Mutating a minibinder against a Bacteroidales C39 peptidase domain protein

The target was a cysteine peptidase family C39 domain-containing protein from Bacteroidales.

Target sequence: MKFVRQRDSMQCGASCLKMICDEYKGTYSYEELSELCSVTSEGVSMLGIYQIAKQIGFIPECRRISSKQLAASLLPCILHWNQKHFVVLYKYDKKGAFYIADPSKGLVKYQKEEFEKHWLSTEVDGESNGLAMFLKPTDLFYNKKTETKTVERRSFRFLLSYILQYKKYFSIIFLGL

Starting binder sequence: DEKREEKFKTFLAVALIIMFKLQKDGKLDGDIKIRIYKNPEENIYIFVARFRLKDGDSLYLFFIYKDN

Folding the sequences together gives this model.
């Protein structure tokens, strides 16, 4: 797992997505993922991460499951951690250890008991569950449709001439000057 | 799609206004980066403009187009 540290406490979702993207050999940069995560009004949330995963061409699936079910699941996956944080589970070994890429701490190995203190958050019918997101890449993920352009400051005359074709934008431009 | 193009032209108009204001105030540091994140299958398009500032921060403009 290629580790990606969050740039601040609000960037754990972007870091998790970046690590998942790199594992599947995608071309999305941290800057792009950080921008996308900033668009959601949900802040850093499982719903926000889910929507961005779809936007970049994953099929995300959120599940509330037990540690046993998680150990049988396809990796890597994103975990909801300590109720407010997100981490990547990238390995489960034969000895029952969980290998976590935590955007705030680095690569951390947890034994089951300590892992469950951070991950398990609900109880249903006497069974403790945690929230996980599984991601499957699609052709859209590999055939990235993102366009990136750098607009030089001198190019504002071109943009202005383009916009002047639309009289309704004159008042917006005038008021903003 | 005409509605998507209209949304993008509005985005550019707003981005131009922001650029002029930052330039007039002497705050703009460098060129403007524009990204268009496309998901044609969901028909969702996200337009982003980044304005780098001289104090080291950046300002972002976001427009989202989603076809019904």
């Amino acid at each position: 797992m290629k580790f990606v540290r969050q740039r601040d406490s609000m960037q754990c979702g972007a870091s998790c997505l970046k690590m998942i993207c790199d594992e599947y050999k995608g071309t999305y940069s941290y800057e792009e993922l950080s921008e996308l995560c900033s668009v959601t009004s949900e802040g850093v949330s499982m719903l926000g991460i889910y929507q961005i995963a779809k936007q970049i061409g994953f099929i995300p699936e959120c599940r509330r499951i037990s540690s046993k079910q998680l150990a049988a699941s396809l990796l890597p996956c994103i975990l909801h951690w300590n109720q407010k944080h997100f981490v990547v589970l990238y390995k489960y070994d034969k000895k029952g250890a969980f290998y976590i890429a935590d955007p705030s701490k680095g690569l951390v190995k947890y034994q089951k008991e300590e892992f469950e203190k951070h991950w398990l958050s609900t109880e249903v019918d006497g069974e403790s569950n945690g929230l996980a997101m599984f991601l499957k890449p699609t052709d859209l993920f590999y055939n990235k449709k993102t366009e990136t352009k750098t607009v030089e400051r001198r190019s504002f005359r071109f943009l202005l001439s383009y916009i002047l074709q639309y009289k309704k934008y004159f008042s917006i431009i005038f008021l903003g000057l | 799609d005409e509605k998507r193009e209209e949304k993008f032209k509005t985005f550019l108009a707003v981005a131009l206004i922001i650029m002029f204001k930052l330039q007039k105030d002497g705050k703009l540091d460098g060129d403007i980066k524009i990204r268009i994140y496309k998901n044609p299958e969901e028909n969702i398009y996200i337009f982003v403009a980044r304005f780098r500032l001289k104090d080291g921060d950046s300002l972002y403009l976001f427009f989202i187009y989603k076809d019904n």

All structures and binding effects here were computed rather than measured, so they may be mistaken.

With Val14→Arg/Arg50→Asn, the binder was predicted to bind better. Position 14, in the binder's helix, had no consistent target contact before or after. Arg50, on its second strand, had formed a salt bridge with target Glu31, whereas Asn50 only grazed Glu31 and Glu35. New packing elsewhere, including binder Met19 against target Val151, may have outweighed that loss, but neither mutation could be credited alone. This variant became the parent sequence.

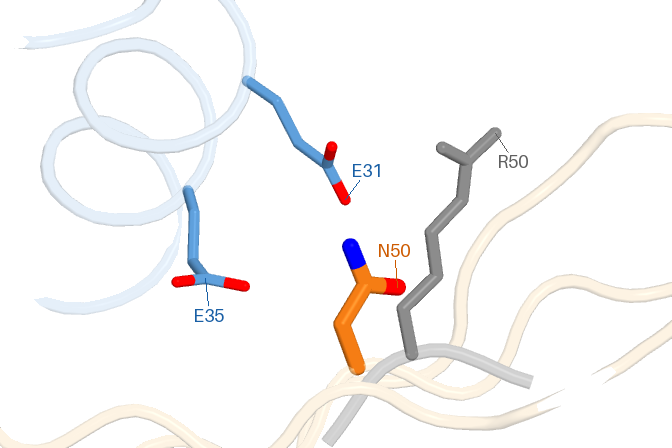
Arg50→Asn near target Glu31 and Glu35, with the old side chain gray, the new one orange and target residues blue. In every panel, a dashed line is a polar contact in that particular model; a bond that most other predictions lack is treated as absent in the text.

For Leu28→Tyr/Ile36→Asn, the prediction was essentially no change from the parent sequence, which was retained. Binder Leu28, in a loop, had rested against target Arg153, while the tyrosine found no lasting partner. On the binder's first strand, Asn36 kept the backbone hydrogen bond to target Glu147, an interaction that needs no particular side chain.

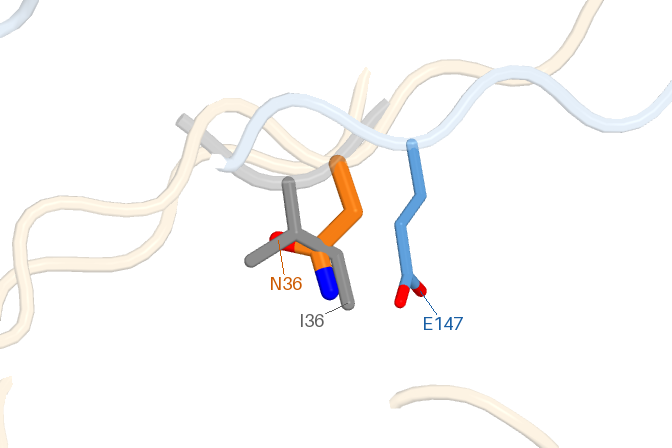
Ile36→Asn beside target Glu147.

The Tyr60→Glu/Phe62→Leu variant was expected to bind far less tightly than the parent sequence and was dropped. Both rings, on the binder's third strand, had covered target Val39, with Tyr60 also touching target Glu35 and Ser38. The variant could not be placed reliably, so its contacts were unknown. Losing aromatic surface while putting a negative charge near Glu35 was a plausible cause.

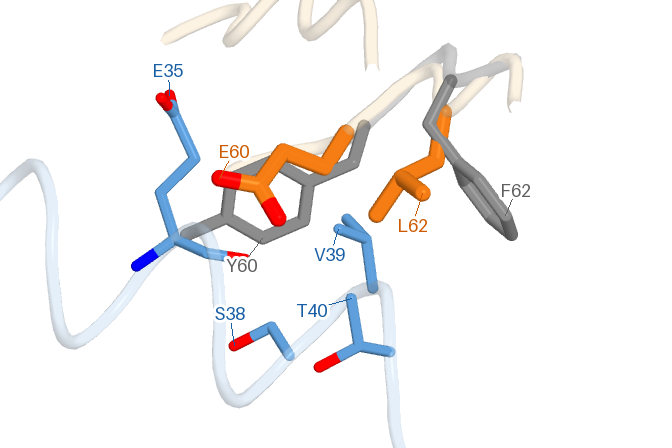
Tyr60→Glu/Phe62→Leu overlaid on the parent's pose, with target Glu35, Ser38, Val39 and Thr40.

The complex bearing Phe20→Tyr/Ile36→Val was likely about as tight as the parent's, and neither mutation was kept. In the binder's helix, tyrosine lay against target Phe156 as phenylalanine had, and binder Val36 preserved the backbone pairing with target Glu147. Both conservative replacements apparently did the same jobs as the originals.

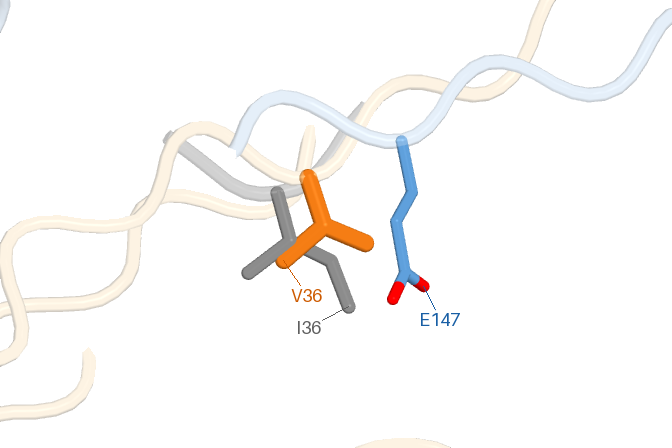
Ile36→Val next to target Glu147.

When Ile32→Asp/Asn39→His was introduced, predicted binding became much worse, and the parent sequence stood. These positions lay at opposite ends of the binder's first strand. Ile32 had paired with the backbone of target Val151, while Asn39 had hydrogen bonded to the backbone of target Lys54 and touched Gln55 and Leu140. No dependable binding arrangement emerged. A charge beside hydrophobic Val151, a ring replacing the small amide, or both could have been responsible.

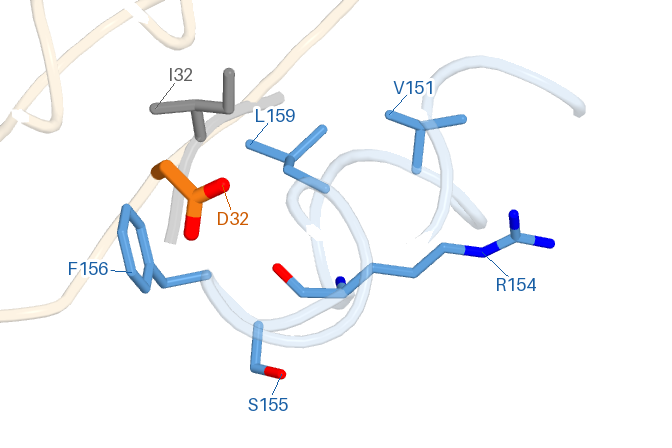
Ile32→Asp among target Val151, Arg154, Ser155, Phe156 and Leu159.

Lys38→Pro gave a predicted improvement on the parent sequence and was carried forward. On the binder's first strand, proline kept the contact with target Lys145 but gave up a salt bridge to target Glu147. Proline restricts backbone motion, so it may have held the strand in a shape suited to binding. The binder's helix also gained contacts, including Ala13 with target Phe170.

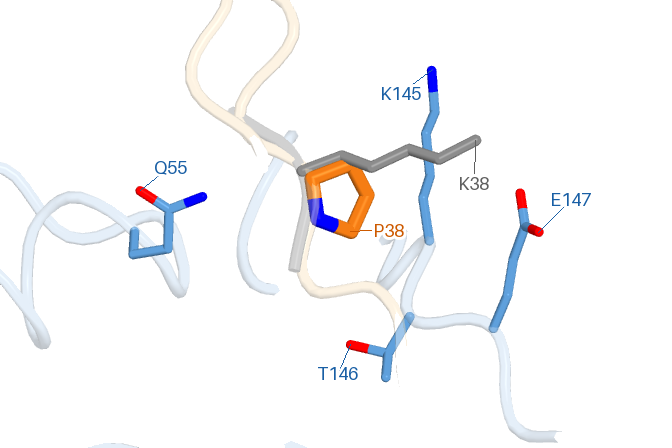
Lys38→Pro with target Gln55, Lys145, Thr146 and Glu147.

The Lys33→Gln/Pro38→Ala variant was expected to bind less tightly than the parent sequence and was set aside. On the first strand, binder position 33 traded a salt bridge with target Glu31 for a hydrogen bond to target Thr150. Binder Ala38 still touched target Lys145 but lacked proline's rigidity. Either the lost charge pair or the added flexibility might have explained the decline.

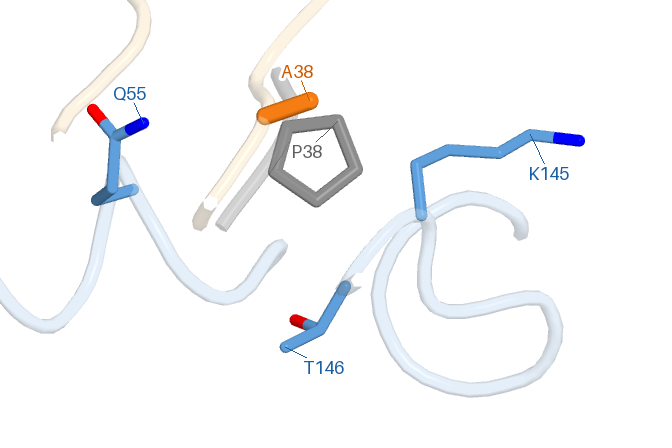
Pro38→Ala with target Gln55, Lys145 and Thr146.

With Ile36→Val alone, the modelled complex was about as tight as before, so the parent sequence kept isoleucine. The shorter side chain no longer leaned on target Glu147, but the backbone hydrogen bond survived. Together with the earlier asparagine, this suggested that binder position 36 contributed mainly through its backbone.

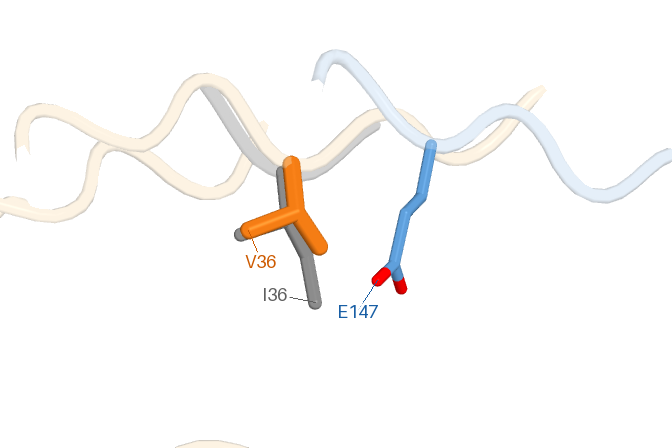
Ile36→Val alongside target Glu147.

Once Gln23→Glu/Ile32→Leu was made, the binder was predicted to bind better, and both mutations entered the parent sequence. In the binder's helix, Gln23 had simply touched target Arg153, whereas Glu23 formed a salt bridge with it. Binder Leu32 retained both backbone pairing and packing with target Val151. The charge pair was the more obvious explanation, although no variant separated the two mutations.

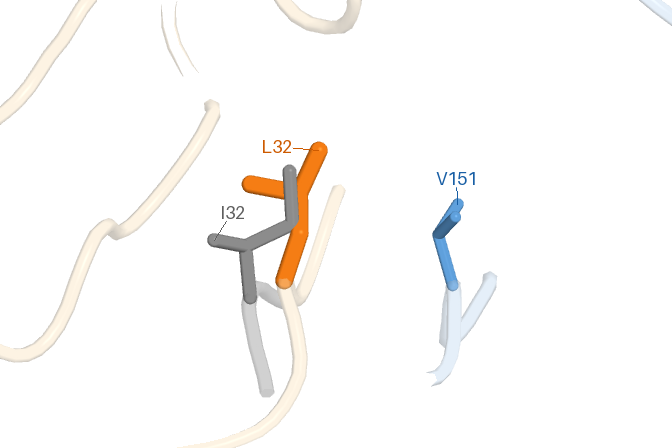
Ile32→Leu beside target Val151.

For Glu6→Asp, the computed result was no real change, and the mutation was not adopted. This binder helix position stayed against target Tyr169 and added a hydrogen bond to it. Such a bond may earn little when both groups could otherwise bond with water.

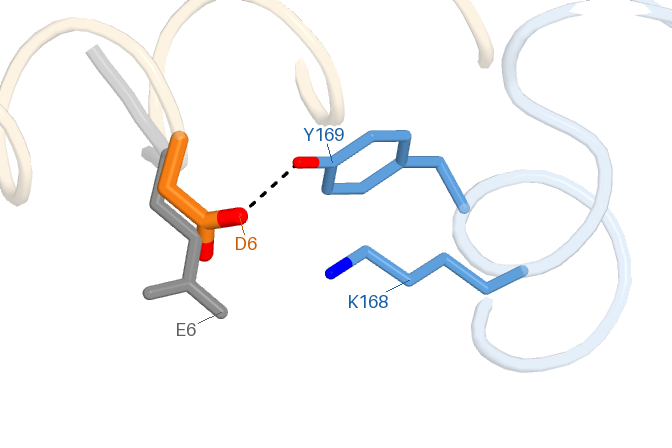
Glu6→Asp near target Lys168 and Tyr169.

The Tyr37→Phe variant was expected to bind about as well as the parent sequence, which stayed in place. Without its hydroxyl, this first-strand binder residue lost hydrogen bonds to target Glu35 and the Glu32 backbone. The ring still sat against target Glu32, Leu36 and Thr146, and its backbone still bonded to target Gln55, so the hydroxyl appeared dispensable.

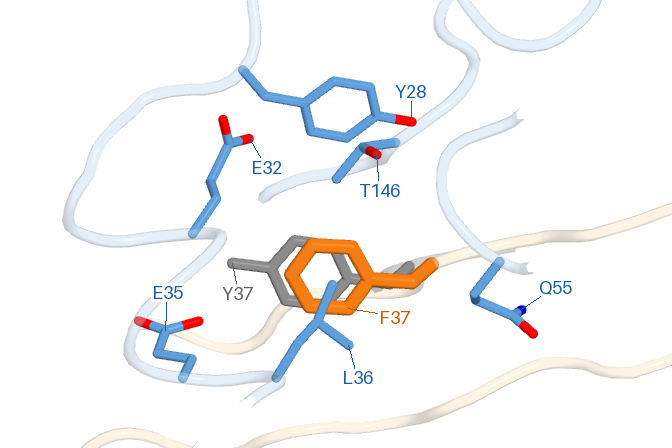
Tyr37→Phe among target Tyr28, Glu32, Glu35, Leu36, Gln55 and Thr146.

The complex bearing Asp31→Phe/Arg35→Lys was predicted to be far looser than the parent's, and the pair was discarded. Binder Arg35, on the first strand, had formed salt bridges with target Glu31, Glu32 and Glu35, of which lysine kept only Glu35. Arginine's broad guanidinium group probably suited this acidic cluster better. However, phenylalanine at binder loop position 31 also lost aspartate's hydrogen bond to the backbone of target Arg153, so the cost could have come from either site.

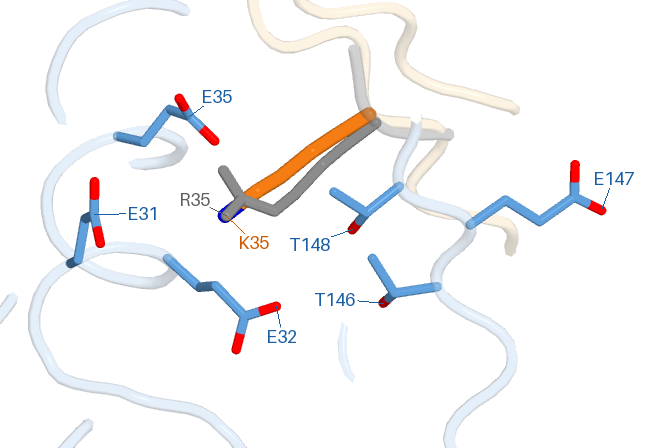
Arg35→Lys with target Glu31, Glu32, Glu35 and Thr146 through Thr148.

With Pro38→Asp/Asn39→Gly, the binder was predicted to bind far worse, leaving the parent sequence unchanged. Binder position 38 exchanged packing against target Lys145 for a backbone hydrogen bond to target Gln55. Gly39 only brushed Gln55, losing asparagine's hold on target Lys54 and Leu140. Removing proline and adding glycine probably also made this end of the strand more flexible.

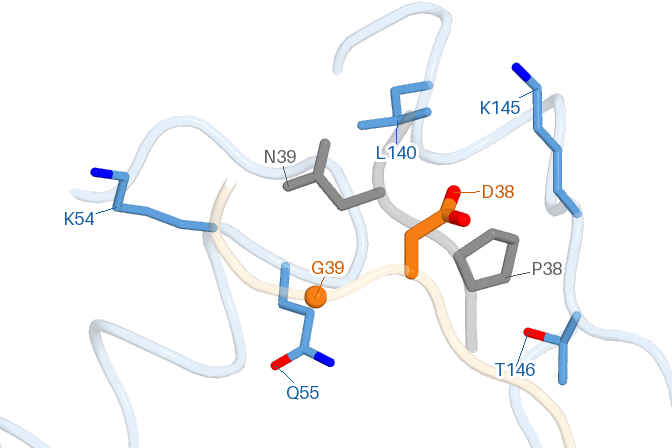
Pro38→Asp/Asn39→Gly with target Lys54, Gln55, Leu140, Lys145 and Thr146.

Leu12→Ala/Ala13→Phe amounted to no appreciable change in predicted binding and was not retained. In the binder's helix, Leu12 had touched target Tyr162, and Ala13 had touched target Tyr169 and Phe170. Neither replacement held a steady contact. Either that aromatic patch mattered little, or new packing farther along the helix, such as binder Phe20 against target Leu160, compensated.

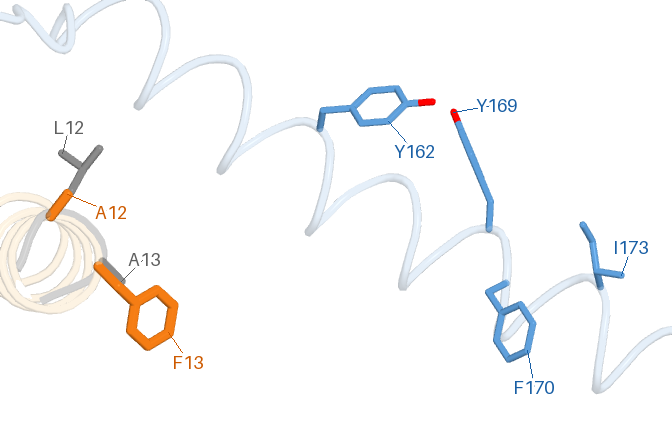
Leu12→Ala/Ala13→Phe with target Tyr162, Tyr169, Phe170 and Ile173.

The Val48→Ile/Phe62→Trp variant was expected to bind more tightly than the parent sequence and replaced it. On the binder's second strand, Ile48 kept valine's contacts with target Glu35 and Val39 and also reached Leu36. On the third, Trp62 covered target Val39 as phenylalanine had. The larger side chains may have filled the space against the target helix more fully, though neither was tested alone. The binder's own helix shifted its contacts too, but similar shifts had accompanied the previous two variants without a gain.

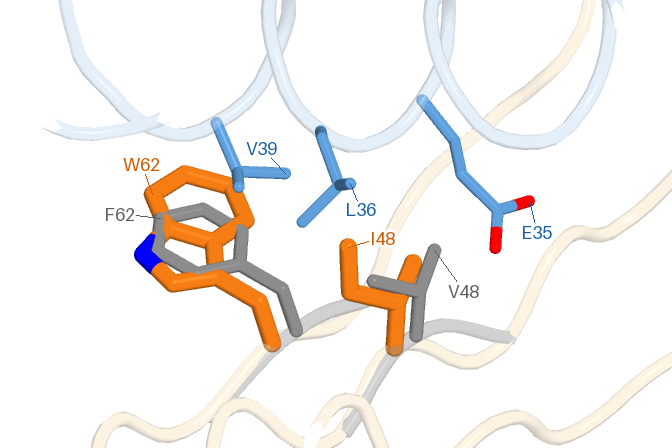
Val48→Ile/Phe62→Trp with target Glu35, Leu36 and Val39.

That variant was the best overall, with a confidently modelled interface and far better predicted binding than the start. It carried Val14→Arg/Gln23→Glu/Ile32→Leu/Lys38→Pro/Val48→Ile/Arg50→Asn/Phe62→Trp.

Final binder sequence: DEKREEKFKTFLARALIIMFKLEKDGKLDGDLKIRIYPNPEENIYIFIANFRLKDGDSLYLWFIYKDN

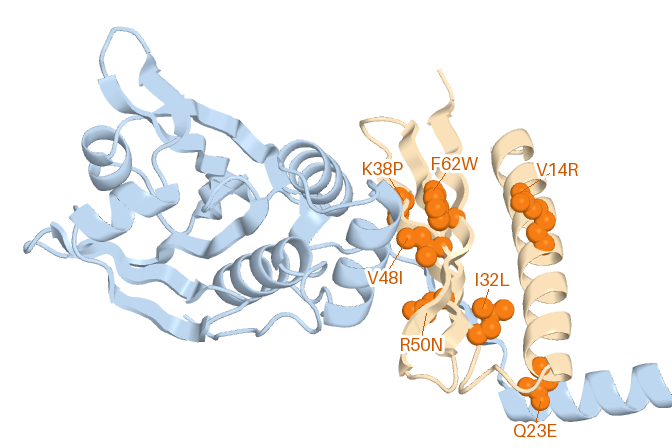
The whole final complex, with the target pale blue, the binder pale orange and the side chains that differ from the start as orange spheres.

The predictions favored a binder whose first strand paired, through the backbone at positions 32, 34 and 36, with target Val151, Lys149 and Glu147. Position 36 tolerated different side chains, while the best designs had a hydrophobic residue at 32, proline at 38 and asparagine at 39. Against the target helix spanning Glu31 to Val39, they placed binder Arg35 at the acidic cluster, an aromatic ring at 37, and bulky, largely hydrophobic side chains at 48, 60 and 62. In the binder's helix, the favored arrangement put Met19 and Phe20 against target Phe156, with an acid at 23 facing target Arg153 and Arg157.

The changes to avoid, each seen only within a paired mutation, were acids at binder positions 32 or 60, a smaller side chain at 62, and replacement of Asp31, Lys33, Arg35, Pro38 or Asn39. Salt bridges alone were a poor guide, since those from binder Arg50 and Lys38 both disappeared in variants predicted to bind better.